# Designing a minibinder for 3-methyl-2-oxobutanoate hydroxymethyltransferase

An arginine, with its long, flexible side chain and positive charge, stands in a loop of our target, the enzyme 3-methyl-2-oxobutanoate hydroxymethyltransferase. We follow a 71-residue minibinder as it is edited against the surface around this residue. Every structure and binding outcome here is computed, not measured.

Target sequence: MKITDFYNYRKPGPKISMVTAYDYTLAALAAESAVDCVLVGDSAAMVMHGHPSTLAATPELMALHTAAVARAVTGKLVIGDMPFLSMRKGLGPAMETVELLARAGAQAVKIEGLDGHGDLISHIVQSDLPVMGHLGLTPQSLNRLGGYRTQGRDQASAEKLVEQALELERRGCFALVLECVPAALAGRVTNLLKIPVIGIGAGPQTDGQVLVMQDLLGLYPAAPSFVKKYLDGRRLLTEALNNFDGEVKNSVFPAVKRTKDENSERDQSLADAPYGAAVHR

Starting binder: SPSEEQLDRAMDLVDALGGPPAEPVPPEQRAQAEYLLVMAIGVDEGDPAISPDDFTPEDRALIRARARELR

The arginine is R153. Residues numbered 150 and above belong to the target, and all lower numbers mentioned belong to the binder. Each mutant is made from the best design so far and compared with it.

## 1. Q32I

Q32, in the binder's second helix, rests against target D154 and hydrogen-bonds to the backbone of Q155. The predicted consequence of Q32I is greatly weakened binding, with no reliable placement on the target. Isoleucine's side chain cannot form hydrogen bonds, which probably makes it a poor partner for this polar patch.

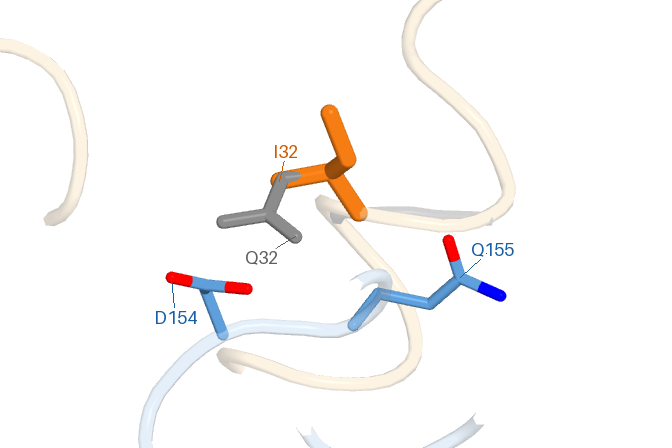
Q32I, overlaid on the earlier pose beside D154 and Q155, with the old side chain gray, the new one orange and target residues blue. Dashes in these pictures mark polar contacts in a single prediction; the text follows the consensus of the predictions, so the two can differ.

## 2. D54S

Binder loop residue D54 lies against R153 and forms a salt bridge with it. With D54S, predicted binding moves sharply downward, and the binder's position becomes uncertain. Serine is short and neutral, so the likely cause is that the arginine loses its negative partner.

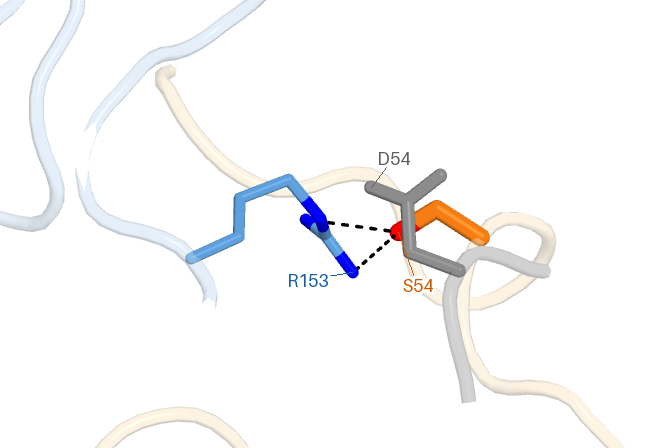
D54S with target R153.

## 3. P48A

P48, also in the loop, touches the aromatic ring of target F226. For complex formation, P48A means a predicted loss, and no dependable pose emerges. Alanine offers less nonpolar surface and more backbone freedom than proline, and either might contribute.

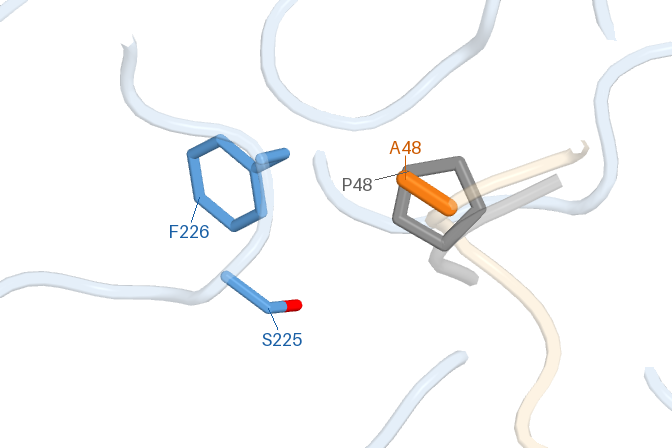
P48A near target S225 and F226.

## 4. D47P

Loop residue D47 contacts target P182 and A183 and hydrogen-bonds to the A183 backbone. The predicted outcome of D47P is a large loss of affinity, without a settled binding mode. Proline lacks aspartate's hydrogen-bonding side chain and may also distort the loop. We still have the starting design.

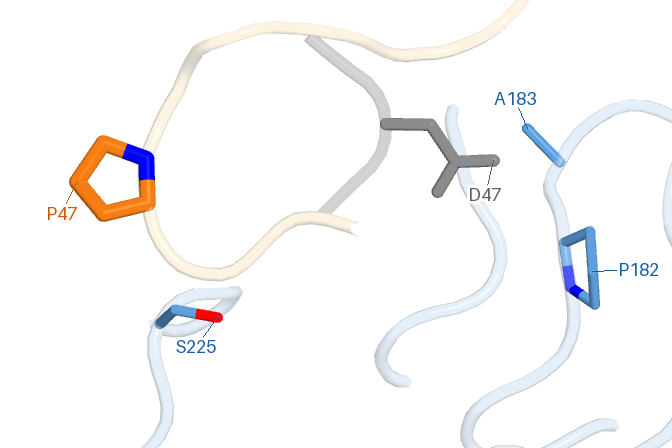
D47P, overlaid on the earlier pose near target P182, A183 and S225.

## 5. A49M

In the same loop, A49 touches target V181 and hydrogen-bonds through its own backbone to T150. When the binder is altered by A49M, its modelled grip tightens, and we carry the edit forward.

M49 keeps both interactions and also reaches C180, G201 and F226. A long, flexible, nonpolar side chain seems to fill space that alanine leaves empty. There is a trade: P48 leaves F226, and D47 no longer packs against P182 and A183, though its hydrogen bond remains.

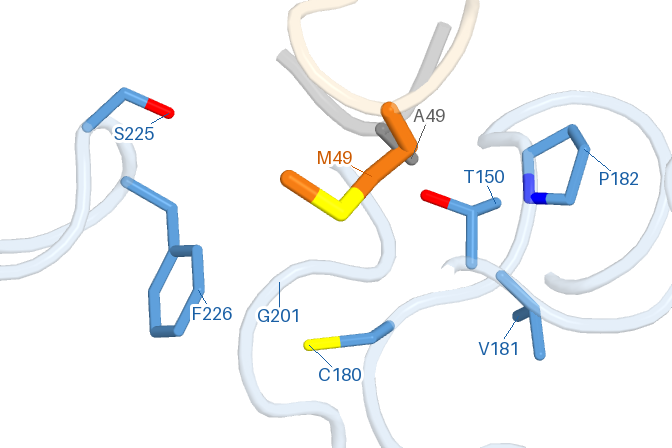
A49M among target T150, C180, V181, P182, G201, S225 and F226.

## 6. V38I, I41E and M49G

In the second helix, V38 grazes target A184 and I41 has no lasting target contact, while M49 occupies its nonpolar pocket in the target. Compared with the best design so far, the mutant carrying V38I, I41E and M49G shows a large predicted loss of affinity and cannot be placed reliably. Emptying the pocket is a plausible cause, but this mutant cannot separate the three edits.

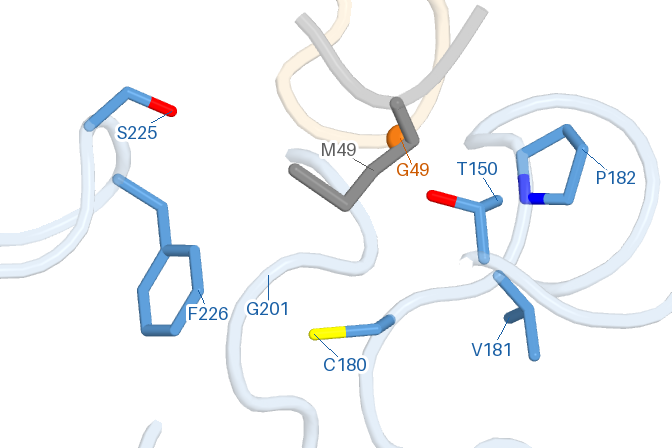
M49G with target T150, C180, V181, P182, G201, S225 and F226.

## 7. L36E

L36 sits in the second helix and has no persistent contact with the target. The consequence of L36E is weaker predicted binding. E36 finds no steady partner either, and the binder shifts: A31 and Q32 lose, respectively, their packing and hydrogen bond with Q155, while M49 leaves G201. The contacts do not explain why it moves.

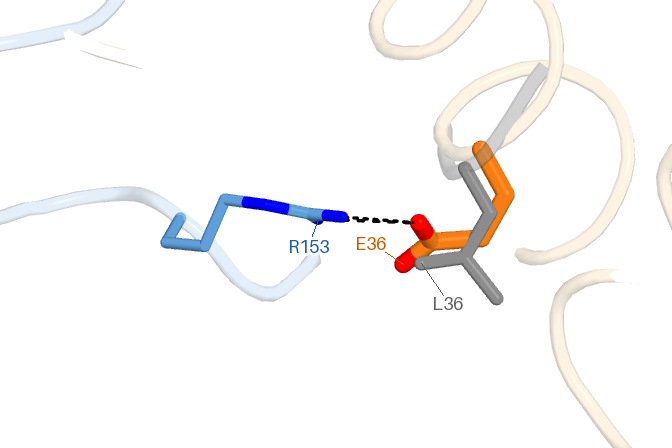
L36E with target R153.

## 8. A31T, Y35H and D47E

Helix residue A31 touches target Q155. Y35, a turn along, hydrogen-bonds to the G152 backbone and lies across R153, D154, Q155 and A158, while loop residue D47 bonds to the A183 backbone. With A31T, Y35H and D47E, predicted binding falls steeply, leaving no trustworthy pose. A branched side chain, a smaller ring and a longer acid could each disturb the fit, so we cannot assign blame.

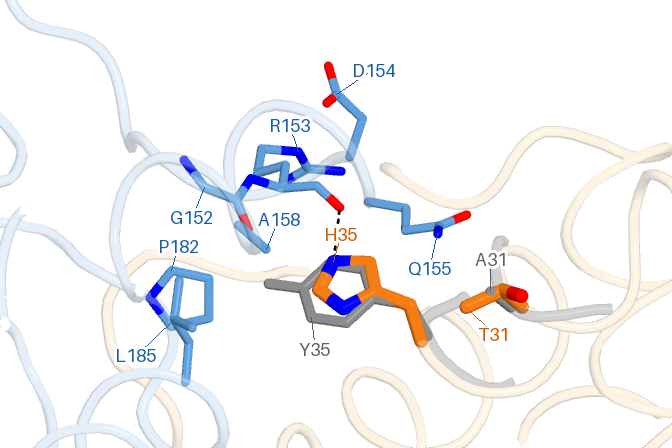
Y35H and A31T near target G152, R153, D154, Q155, A158, P182 and L185.

## 9. I50L

Loop residue I50 rests on target P182. I50L brings a predicted gain in complex formation and joins A49M in the best design so far. L50 touches the same proline, so the contacts alone do not explain the gain. Leucine branches farther from the backbone and may sit more comfortably against the ring.

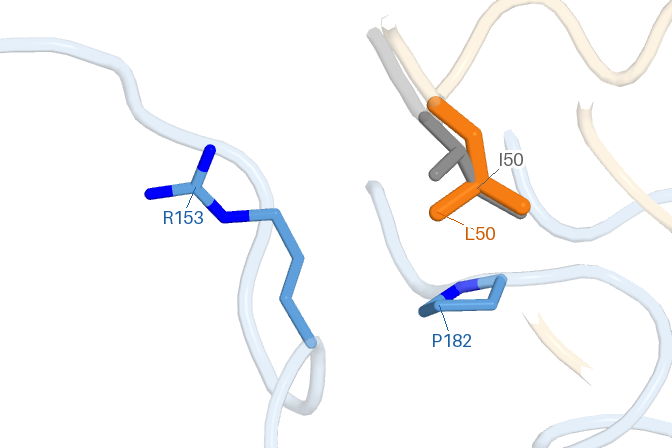
I50L beside target R153 and P182.

## 10. V38A, M49P and L50S

V38 only brushes target A184, M49 bonds to T150 and fills its pocket, and L50 covers P182. For V38A, M49P and L50S together, the prediction is a large loss of affinity with no credible docking. All three shrink nonpolar side chains, and proline also removes the backbone NH at position 49. Any of these changes may contribute.

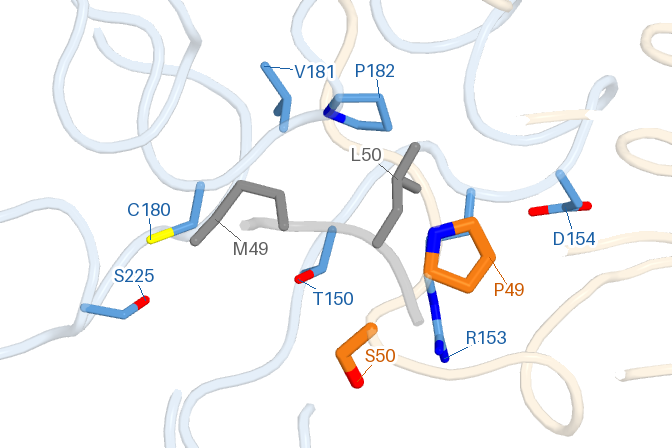
M49P and L50S, overlaid on the earlier pose near target T150, R153, D154, C180, V181, P182 and S225.

## 11. D44V

D44, in the second helix, makes no regular contact with the target. D44V leaves the modelled grip about as it was, and the edit is not kept. V44 also stays clear of the target, which probably explains why exchanging a charge for a nonpolar group matters so little.

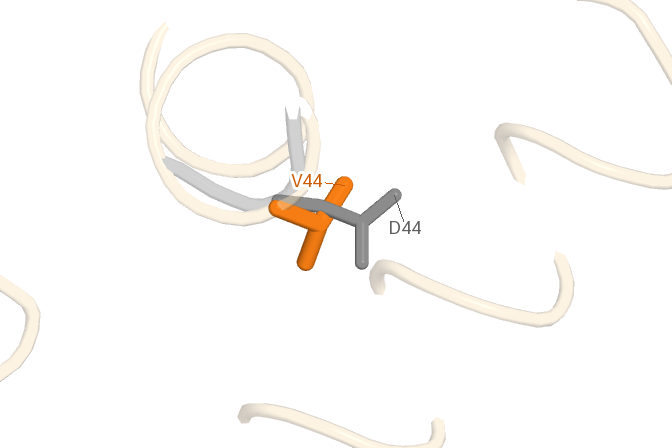
D44V, with no target residue close enough to draw.

## 12. L36E

We revisit L36E, now with L50 present and with L36 just brushing target R153. Relative to the best design so far, this mutant shows a large loss of predicted affinity, and its pose is uncertain. An acid near an arginine sounds attractive, but proximity does not guarantee a useful salt bridge. We have no reliable contacts to explain the loss.

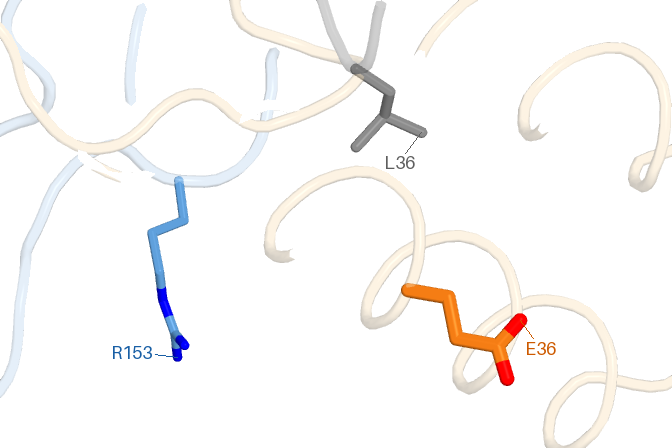
L36E, overlaid on the earlier pose beside target R153.

## 13. M49G

M49 bonds through its backbone to target T150 and nestles against C180, V181, G201 and F226. The predicted consequence of M49G alone is much weaker binding, with no well-defined complex. Glycine probably both vacates the pocket and loosens the loop. This edit could suffice to explain mutant 6, although its companions there remain untested alone.

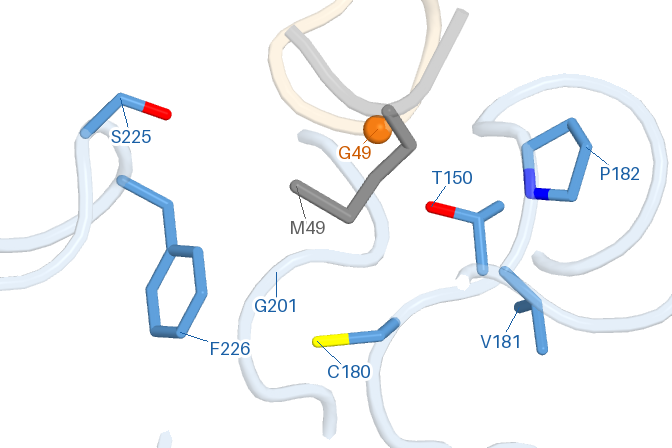
M49G among target T150, C180, V181, P182, G201, S225 and F226.

## 14. S51D

Loop residue S51 has no stable contact with the target. With S51D, predicted binding moves neither clearly upward nor downward, so we keep serine. D51 makes no steady contact either, and its charge apparently has nothing on the target to act upon.

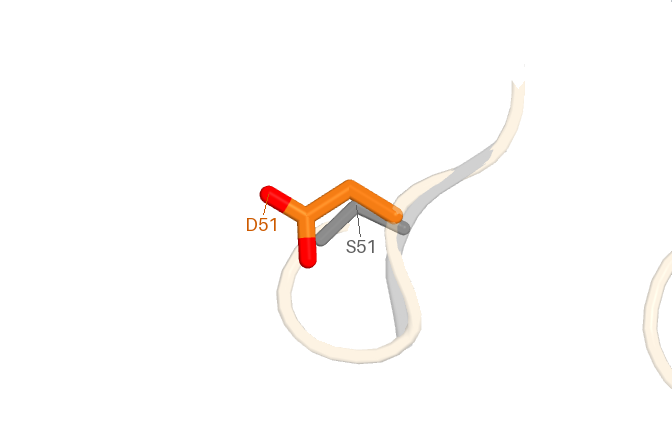
S51D, with no target residue near enough to show.

## 15. Q32E, L36F and M49P

In the helix, Q32 now rests on target Q155 and L36 skims R153, while M49 holds its pocket and its bond to T150. Q32E, L36F and M49P together give a large predicted loss in complex formation, and the binder finds no convincing position. M49P is a suspect, since it also appears in mutant 10, but it has not been isolated. The added charge or the bulky ring could matter too.

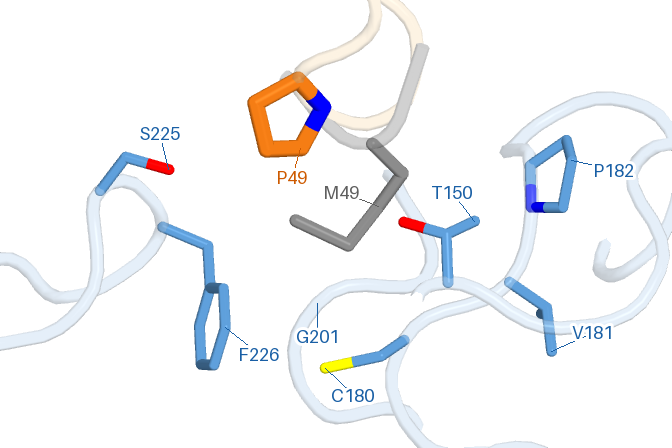
M49P, overlaid on the earlier pose with target T150, C180, V181, P182, G201, S225 and F226.

## 16. L36E, V38T and D44V

All three positions lie in the second helix: L36 lightly touches target R153, V38 lightly touches A184, and D44 has no steady contact. The predicted outcome of L36E, V38T and D44V is a gain of affinity, and all three are carried forward.

E36 now forms a salt bridge with R153, and binder M39 gains contact with that arginine. D54 gives up its salt bridge and packing there, and Y35 also loses contact with it. T38 still only grazes A184, and V44 remains uninvolved.

The arginine has changed partners. Yet L36E alone lowers predicted binding in both attempts, and D44V alone changes little, so the gain belongs to the combination. The accompanying edits may help the helix present E36, but the contacts do not show how.

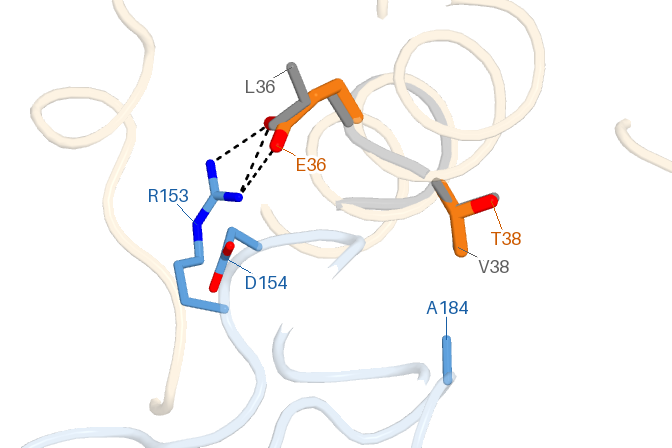
L36E and V38T near target R153, D154 and A184.

## 17. Y35H

Helix residue Y35 hydrogen-bonds to the backbone of target G152 and lies against D154, Q155 and A158. Y35H greatly loosens the modelled grip, so tyrosine stays.

H35 still touches D154 and Q155 and bonds to the backbones of R153 and Q155. However, it reaches neither G152 nor A158, and binder A31 loses Q155. Tyrosine's length and larger ring probably provide a fit that the replacement hydrogen bonds cannot make up for.

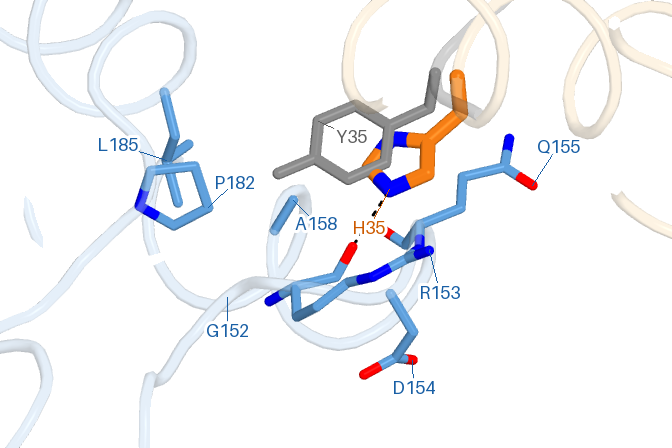
Y35H with target G152, R153, D154, Q155, A158, P182 and L185.

## What the predictions favor

The best design overall is mutant 16, carrying L36E, V38T, D44V, A49M and I50L. Its predicted binding is far better than that of the start, and its interface is modelled with confidence.

Final binder: SPSEEQLDRAMDLVDALGGPPAEPVPPEQRAQAEYELTMAIGVVEGDPMLSPDDFTPEDRALIRARARELR

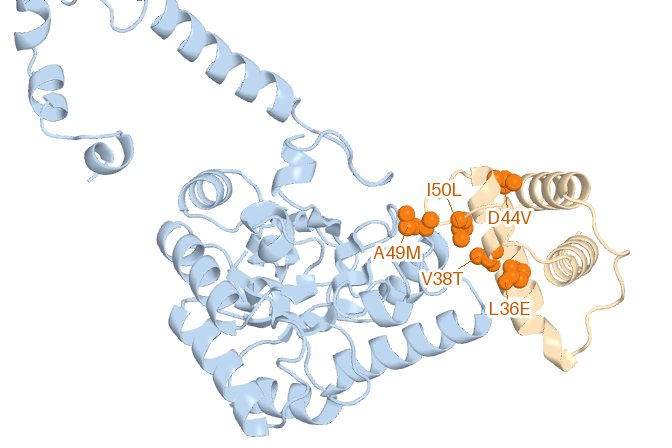
The final complex, with the target pale blue, the binder pale orange and side chains that differ from the start as orange spheres.

In the binder's loop, the predictions favor a long nonpolar side chain, methionine, at position 49, reaching target C180, V181, G201 and F226 while its backbone bonds to T150. They prefer leucine to isoleucine at 50, against P182, and retain D47 for its bond to A183. In the helix, they favor tyrosine at 35, spanning G152 to A158, with A31 beside Q155.

Target R153 appears to want an acidic partner, supplied first by D54 and finally by E36, with binder M39 and F55 packed alongside. Glutamate at 36 is favored only in the company of T38 and V44.

The predictions argue against glycine at 49, histidine at 35, isoleucine at 32, proline at 47, alanine at 48 and removing the acid that pairs with R153. Proline at 49 is suspect but tested only in combinations, while the single edits at 44 and 51, out of contact with the target, offer little.